Nanobody design against a Sphingomicrobium PqqD family protein

The target is a PqqD family protein from Sphingomicrobium.

Target sequence: MAKAPLNLTPDTRIRQNQAVPTGRVDGELMALDPKAGEVFGLDPIATIVWDRIGSGTTIAALVEAITQSHDVAPDQCLADILPFLEQAVAAGLVVVEP

Starting nanobody, numbered sequentially along the chain: QVQLVESGGGSAQPGGSLRLSCAVSGSLDGLDAMGWFRQAPGKQRELVARIYAAGGSTNYADSVKGRFTISRDNGWNTVYLQSNSLKPEDSAVYYCNVRLYDARTHIFSNYWGQGTQVTVSS

Computed backbone of the complex, before any changes:
Amino acid sequence: MAKAPLNLTPDTRIRQNQAVPTGRVDGELMALDPKAGEVFGLDPIATIVWDRIGSGTTIAALVEAITQSHDVAPDQCLADILPFLEQAVAAGLVVVEP
Amino acid sequence: QVQLVESGGGSAQPGGSLRLSCAVSGSLDGLDAMGWFRQAPGKQRELVARIYAAGGSTNYADSVKGRFTISRDNGWNTVYLQSNSLKPEDSAVYYCNVRLYDARTHIFSNYWGQGTQVTVSS
């Protein structure tokens, strides 16, 4: 049975996957998936988003926090970060909470 | 999706030279950089040299500047490390690295080879 497509909305709650070891090299966040053996890096924008996700947030609250410190409209902010969020969930770096 | 195979490791005398090669296959969409890292027993993996796809600029660890040269073929199918004036402290497993960047997602993907041992006698 195929999994349902990922559908992230402003009400979706997400958190960092704290089981993933991370470290920083030259400002890039490096994340290791020990089971897959793949290493992901986050550029400066993705690192900011990752840090603001923390132990949990709704996507709406995440967008609000980013737009308070950056000059960007909320709809544009959501469009800008959504591809990162989708990939991060698929890679297991970010967890969607029920 | 990217496969990396290192070769050219082995033993050297102090002051000697080795040329490491890394055969690269698979999709290189979004190629940001290729590089060499090394890891000695009990130490963390460290950057040795990196060459960037855009502009061809290079970055070297201070400990190897002037002694090591990173290069690649025109197609990015092979990346090399010319390691001259070798010292015992250069002894380590050397790993090839390919870094791909996806500007849409802001994520770098790192791929590593199996490693090749370099041993410089004391």
């Amino acid at each position: 049975m195929a999994k349902a497509p990922l559908n992230l909305t402003p009400d979706t709650r997400i958190r960092q996957n704290q089981a993933v070891p991370t470290g920083r090299v030259d400002g890039e966040l490096m994340a290791l998936d020990p089971k897959a053996g793949e290493v992901f890096g986050l550029d400066p924008i993705a690192t900011i988003v990752w840090d603001r996700i923390g132990s949990g947030t709704t996507i709406a609250a995440l967008v609000e926090a980013i737009t308070q410190s950056h000059d960007v409209a909320p709809d544009q902010c959501l469009a800008d970060i959504l591809p990162f969020l989708e990939q991060a969930v698929a890679a297991g770096l970010v967890v969607v909470e029920p | 999706q990217v496969q990396l195979v290192e070769s050219g490791g082995g033993s050297a005398q102090p002051g000697g030279s080795l040329r490491l090669s890394c055969a690269v296959s698979g999709s290189l969409d979004g190629l940001d950089a290729m590089g060499w890292f090394r890891q000695a027993p009990g130490k963390q993996r460290e950057l040795v040299a990196r060459i960037y796809a855009a502009g061809g600029s290079t970055n070297y660890a201070d400990s190897v500047k002037g002694r090591f040269t990173i290069s690649r073929d025109n197609g990015w199918n092979t990346v090399y490390l010319q390691s001259n004036s070798l010292k015992p402290e250069d002894s380590a497993v050397y790993y090839c690295n390919v870094r791909l960047y996806d500007a849409r997602t802001h994520i770098f993907s790192n791929y590593w080879g199996q490693g090749t041992q370099v041993t410089v006698s004391s």

Every structure here is modelled, and every verdict on binding is a prediction drawn from the modelled interface, not a measurement.

Trial 1 makes T105->G and N110->R in the binder's CDR3 loop, and the variant ranks far lower than the starting design, which is the first baseline. There, T105 rests against target P83 and Q87, while N110 touches target V39 and pairs with its backbone. Glycine removes a side chain and loosens the loop, and arginine adds length and charge. Either could be responsible, but the variant cannot be placed reliably on the target.

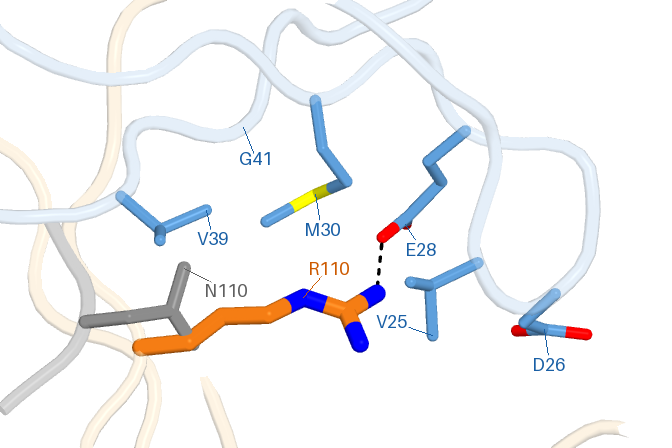
N110->R near target E28, M30 and V39, with the old side chain gray, the new one orange and target residues blue. Here and below, any dashes link polar atoms that lie close in one sampled model; only those that persist from model to model count as bonds in the text.

Trial 2, H106->F in CDR3, is predicted to diminish binding. H106 lies against target D43, I45 and A46 and hydrogen-bonds to D43, in addition to a bond between their backbones. The phenylalanine side chain cannot form such a hydrogen bond. Its position is uncertain, but the result suggests that an aromatic ring alone is not enough beside this aspartate.

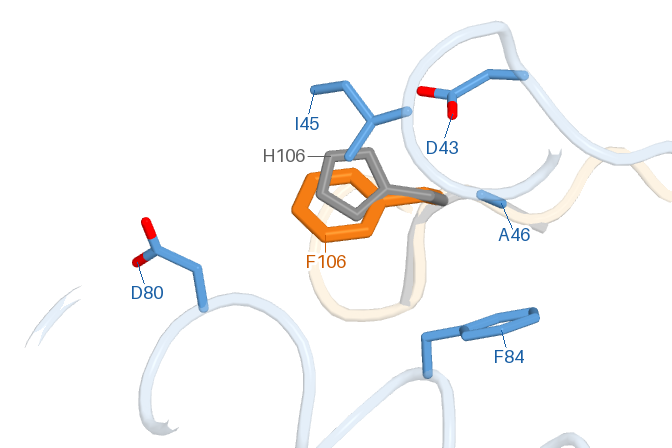
H106->F beside target D43, I45 and A46.

Trial 3 combines T105->F and F108->W in CDR3 and ranks far lower. In the baseline, F108 fits against target E28, G41, L42 and D43, with its backbone bonded to that of G41. Both replacements are bulkier, so crowding is plausible, here or where binder position 105 meets the target helix. No dependable model emerges to tell them apart.

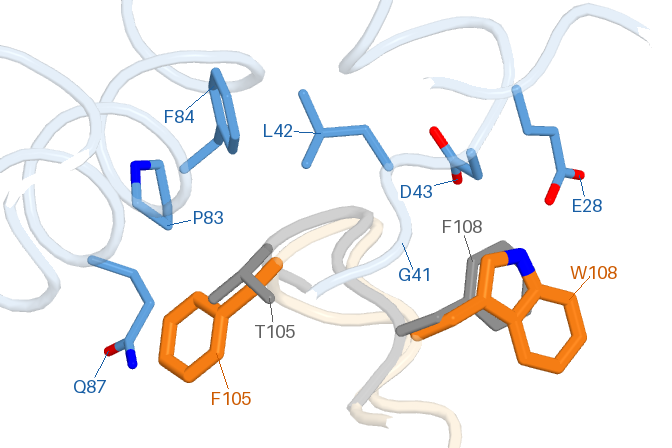
F108->W and T105->F with target E28, G41, D43, P83 and Q87.

In trial 4, the CDR3 change I107->Q is predicted to diminish binding sharply. I107 sits against target F40, F84 and Q87, a largely aromatic patch where a strand meets a helix. The variant has no trustworthy placement, but putting a polar amide against two phenylalanines probably sacrifices an important hydrophobic anchor.

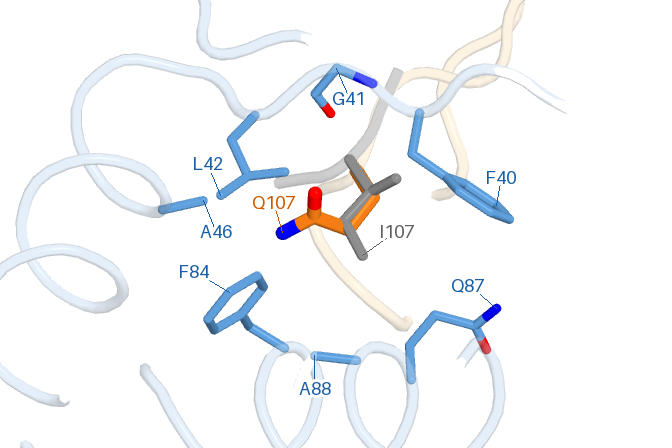
I107->Q laid onto the earlier design's pose, near target F40, F84 and Q87.

Trial 5 pairs I107->T with F108->L and also ranks far lower, leaving the binding geometry unresolved. Threonine offers target F40 and F84 less hydrocarbon than isoleucine does, and leucine lacks the flat ring that lies along target G41 to D43. Both may weaken the packing, though their effects cannot be separated.

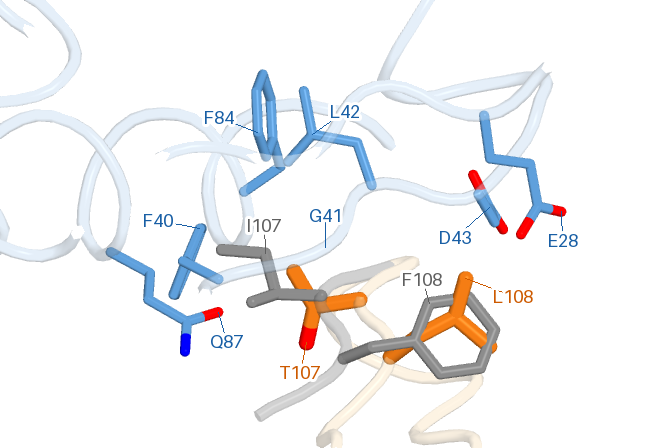
F108->L and I107->T with target F40, G41, L42 and F84.

Trial 6 makes S109->M in CDR3, and the design ranks higher. Serine only grazes target E38 and V39, whereas methionine reaches target F40. A long, flexible, nonpolar side chain suits an aromatic neighbour, and this added packing may explain the gain. The M109 design becomes the baseline.

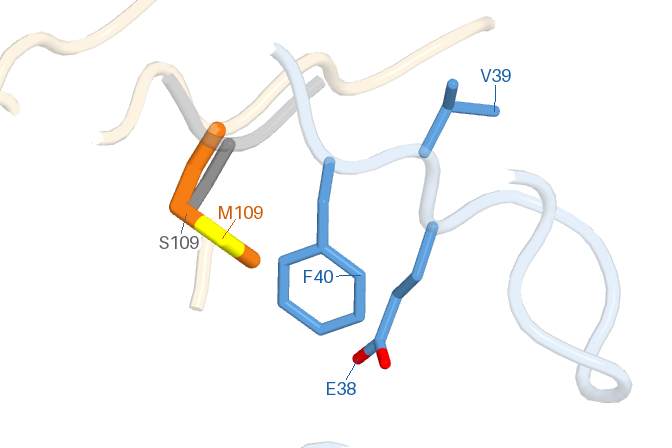
S109->M beside target E38, V39 and F40.

Trial 7 introduces Y101->V and R104->V in CDR3, which together are predicted to diminish binding greatly. Baseline Y101 touches and hydrogen-bonds to target D43, and R104 leans on target P83. Valine is short and has no polar group, so it may fail at either job. The modelled complex is too uncertain to show which.

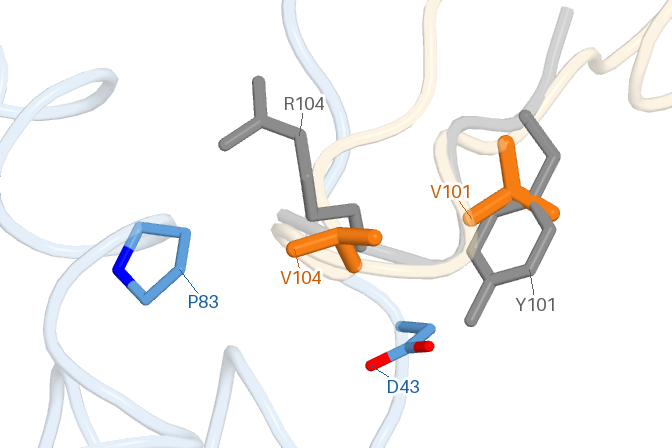
R104->V and Y101->V with target D43 and P83.

With H106->Y, trial 8 ranks far lower. Tyrosine keeps the backbone bond to target D43 and the packing against D43, I45 and A46, but gives up histidine's other hydrogen bond to D43 and bonds to the backbone of target D80 instead. Binder R104 also leaves target P83, while binder Y111 gains contact with target E38. As with phenylalanine, the missing D43 bond is a likely cost, and the new contacts do not appear to cover it.

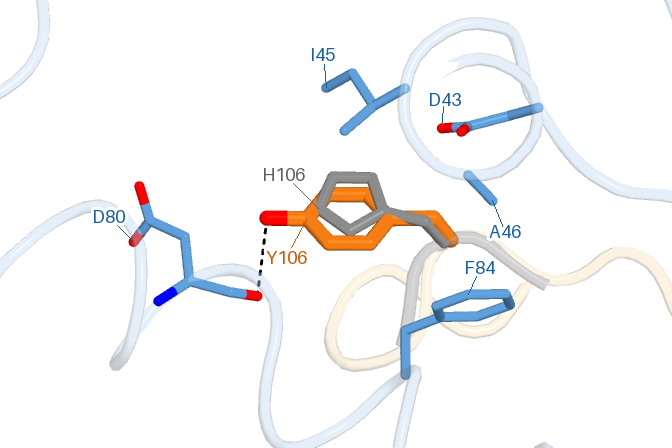
H106->Y among target D43, I45, A46 and D80.

Trial 9, T105->A with N110->S, ranks lower. Alanine still meets target Q87 but no longer P83. In the current baseline, N110 hydrogen-bonds to target E28, touches M30 and V39, and pairs with the V39 backbone, whereas serine merely brushes target E38 and V39. The salt bridges from binder R50 to target D26 and from binder R99 to target E28 also disappear, as does the contact of binder F108 with E28. The smaller side chains seem to loosen a whole section of the interface.

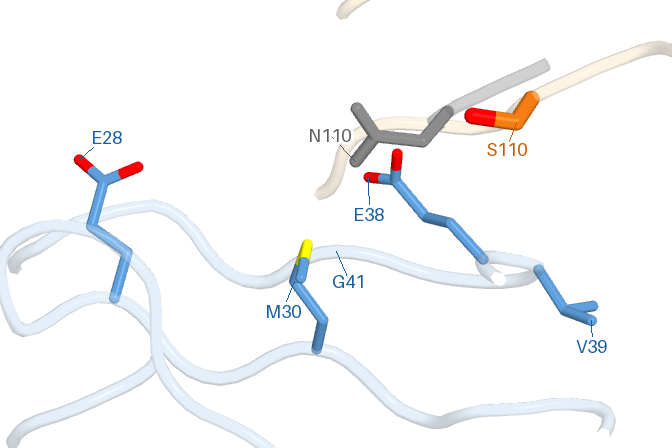
N110->S near target E28, M30, E38 and V39.

Trial 10 makes F108->Y and ranks about level with the baseline. Tyrosine preserves the contacts with target E28, G41, L42 and D43, including the G41 backbone bond, and binder W112 picks up target M30. The site appears to accommodate the hydroxyl without rewarding it. The change is not carried forward.

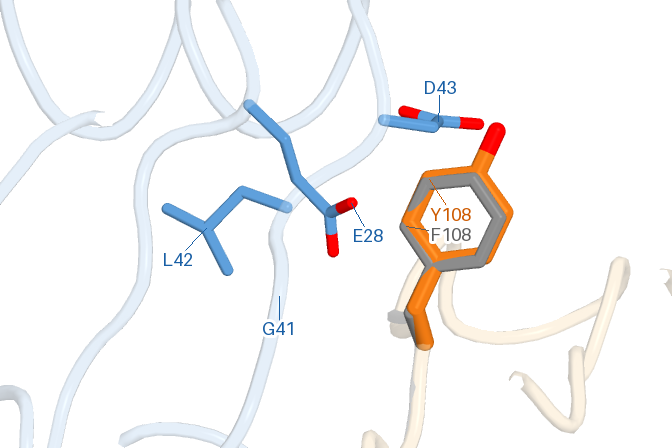
F108->Y against target E28, G41, L42 and D43.

Trial 11 brings together Y101->F, I107->Q and F108->T, and the result ranks far lower, with no reliable fit to the target. These changes remove the hydroxyl available to target D43, put an amide by target F40 and F84, and take the ring away from target G41. I107->Q was heavily penalized alone in trial 4, so little can be concluded about the other two.

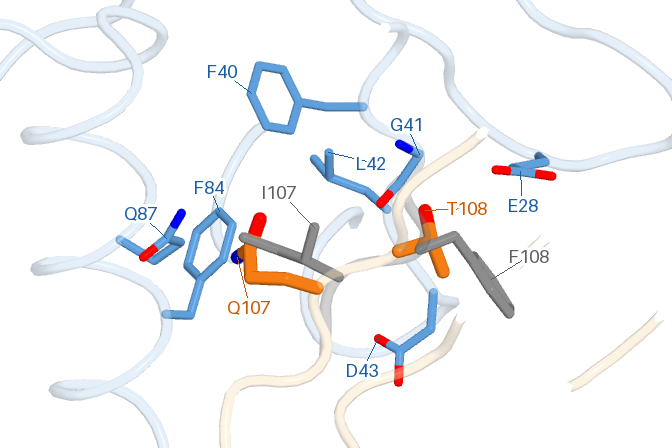
F108->T and I107->Q laid onto the earlier design's pose, with target F40, G41, D43 and F84.

In trial 12, R50->D in CDR2 joins R104->D and Y111->W in CDR3, and the set is predicted to diminish binding. D50 loses the salt bridge to target D26, and D104 only skims target D80, P83 and F84, where arginine rested on P83. Y111 hardly reached target G37, and tryptophan finds no lasting contact. Binder F108 and N110 also lose target E28, and N110 loses target M30. Replacing positive charges with negative ones near an acidic surface is a plausible cause.

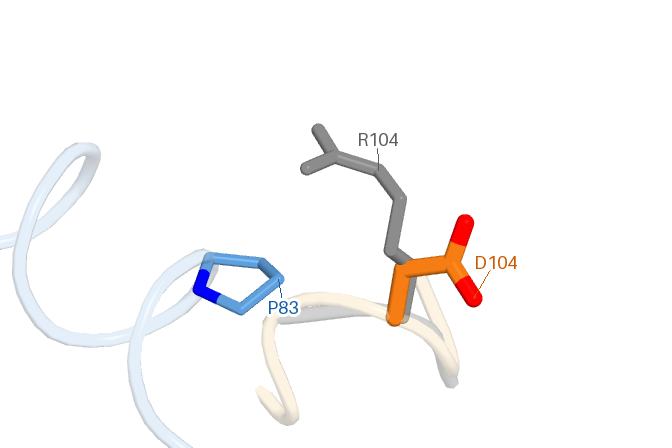
R104->D beside target P83.

Trial 13 makes R104->L and H106->K, and it ranks lower. Leucine maintains the contact with target P83. Lysine retains the backbone bond to target D43 and touches D43 and I45, but loses A46 and the additional D43 hydrogen bond, reaching the target D80 backbone instead. The contacts point toward binder position 106, where a positive charge seems no substitute for histidine's geometry, although the leucine may contribute.

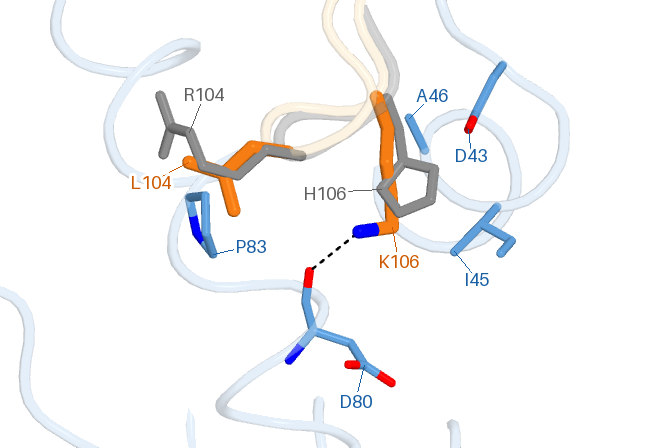
H106->K and R104->L with target D43, I45, A46, D80 and P83.

Trial 14 applies I107->Q alone to the M109 baseline, and it ranks far lower. Isoleucine's fit against target F40, F84 and Q87 again gives way to an uncertain complex. Having binder M109 available to cover F40 apparently does not make I107 dispensable.

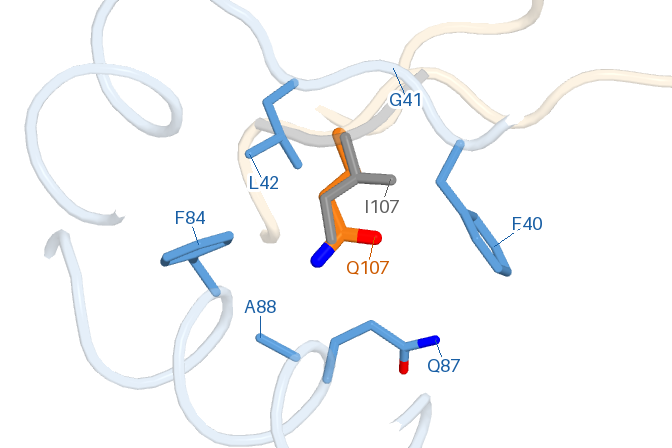
I107->Q among target F40, L42, F84 and Q87.

H106->V and F108->A, in trial 15, are predicted to diminish binding severely. The original residues both pair with the target backbone, at D43 and G41 respectively, and lay their rings on the surrounding surface. Small side chains could in principle keep those backbone bonds, yet no convincing arrangement is found, which suggests that the rings help hold the loop in place.

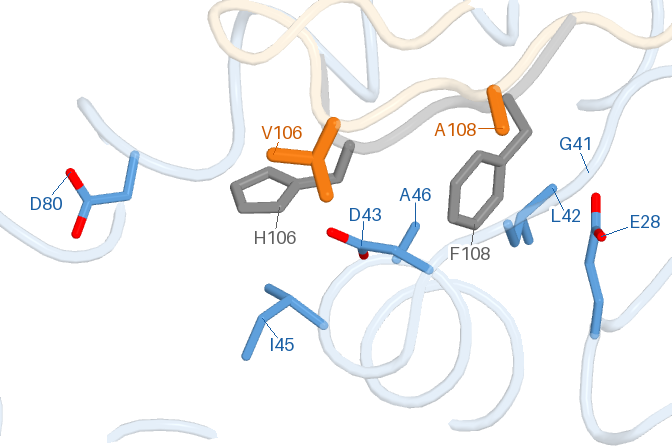
H106->V and F108->A laid onto the earlier design's pose, near target G41, D43, I45 and A46.

Trial 16 makes only F108->H and ranks far lower. Histidine is aromatic, but smaller and more polar than the phenylalanine that spans target E28 and G41 to D43. Its own contacts cannot be read with confidence. Given that tyrosine is tolerated, the site seems to prefer a six-membered ring.

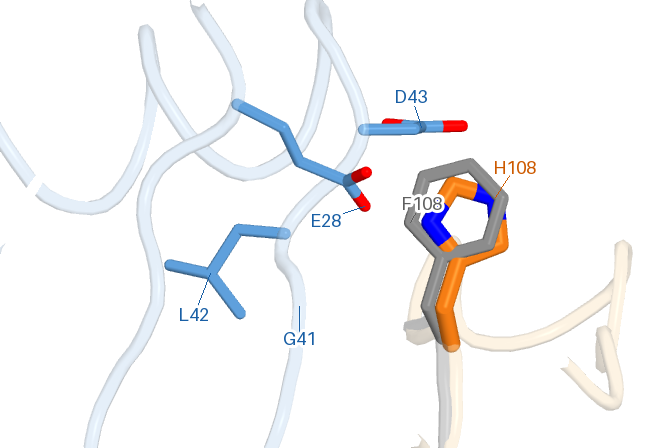
F108->H beside target E28, G41, L42 and D43.

Trial 17 combines M109->T and N110->Y, a pair predicted to boost binding. Threonine keeps the contact with target F40. Tyrosine preserves the hydrogen bond to target E28 and both the packing and backbone pairing with V39, while exchanging target M30 for V25. Binder Y111 gains a hydrogen bond to target E38. A ring with a polar group plausibly suits this mix of nonpolar and acidic residues, but neither change is tested alone. Both enter the baseline.

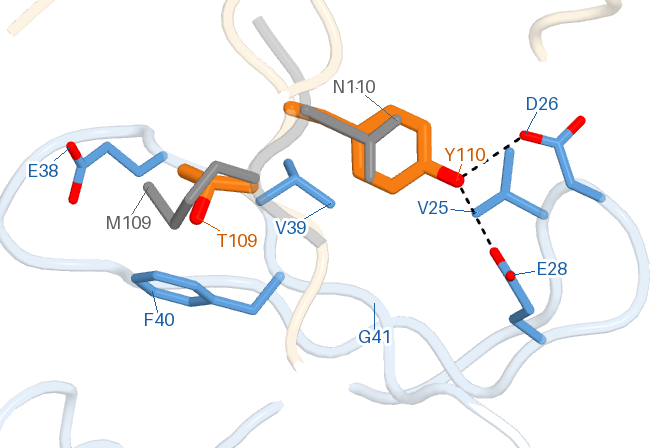
N110->Y and M109->T with target V25, E28, E38, V39 and F40.

Trial 18 makes D29->F in CDR1 with F108->Y and Y110->H in CDR3, and the design ranks higher. Binder position 29 has no stable target contact before or after, so contacts do not explain any role it has. Y108 keeps the phenylalanine's contacts and adds target L42, which F108 does not hold in this baseline. H110 retains the bonds to target E28 and the V39 backbone, and now rests against E28, M30 and V39 instead of V25 and V39. Binder framework residue L47 gains target D26, while binder T109 loses target F40. F108->Y was neutral earlier, so histidine's fit is a candidate explanation, but the gain belongs to the combination. All three changes are kept.

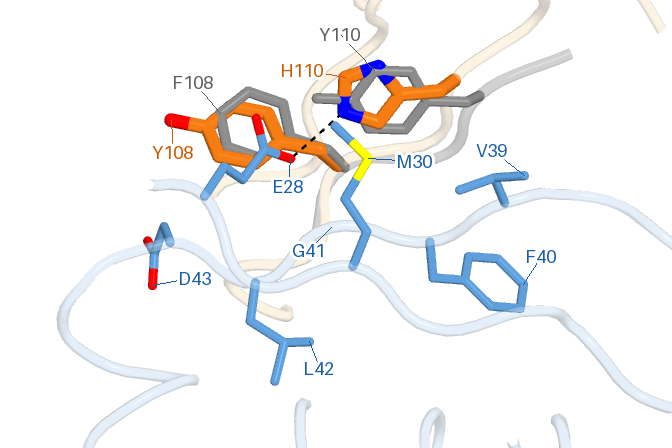
F108->Y and Y110->H with target E28, M30, V39, G41 and L42.

The trial 18 design is the best overall. It carries D29->F, F108->Y, S109->T and N110->H relative to the start, ranks far higher than the start, and has a confidently predicted interface.

Final sequence: QVQLVESGGGSAQPGGSLRLSCAVSGSLFGLDAMGWFRQAPGKQRELVARIYAAGGSTNYADSVKGRFTISRDNGWNTVYLQSNSLKPEDSAVYYCNVRLYDARTHIYTHYWGQGTQVTVSS

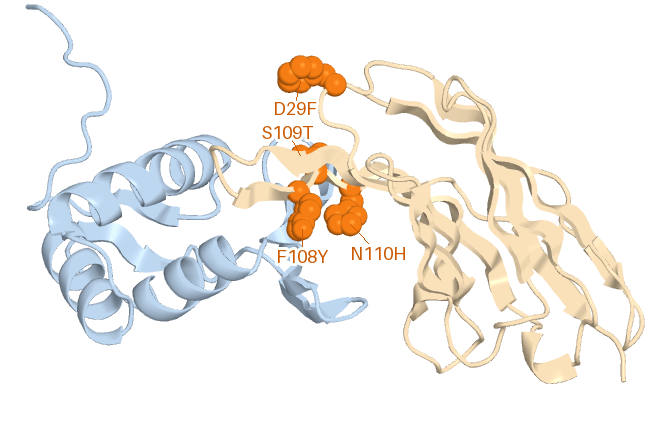
The final complex, with the target pale blue, the binder pale orange and side chains that differ from the start as orange spheres.

The predictions favor a CDR3 that runs along the target backbone, with binder positions 106, 108 and 110 hydrogen-bonded to target D43, G41 and V39. They favor histidine at 106 for its additional bond to D43, hydrophobic isoleucine at 107 against target F40 and F84, and phenylalanine or tyrosine at 108. Position 110 does best with a side chain that can hydrogen-bond to target E28 while covering nearby nonpolar residues, as tyrosine and histidine do. Position 109 accepts methionine or threonine, and its contact with target F40 appears helpful but optional.

Around this core, the favored design keeps binder R50 and R99 paired with target D26 and E28, binder Y101 and Y111 bonded to target D43 and E38, and binder R104 and T105 against the helix bearing target P83. Framework F37 and L47 of the binder add contacts with target V25 and D26. The predictions argue most clearly against replacing H106, making 107 polar, or giving up the six-membered ring at 108. On the weaker evidence of combined changes, they also disfavor serine or arginine at 110 and acidic residues at 50 and 104.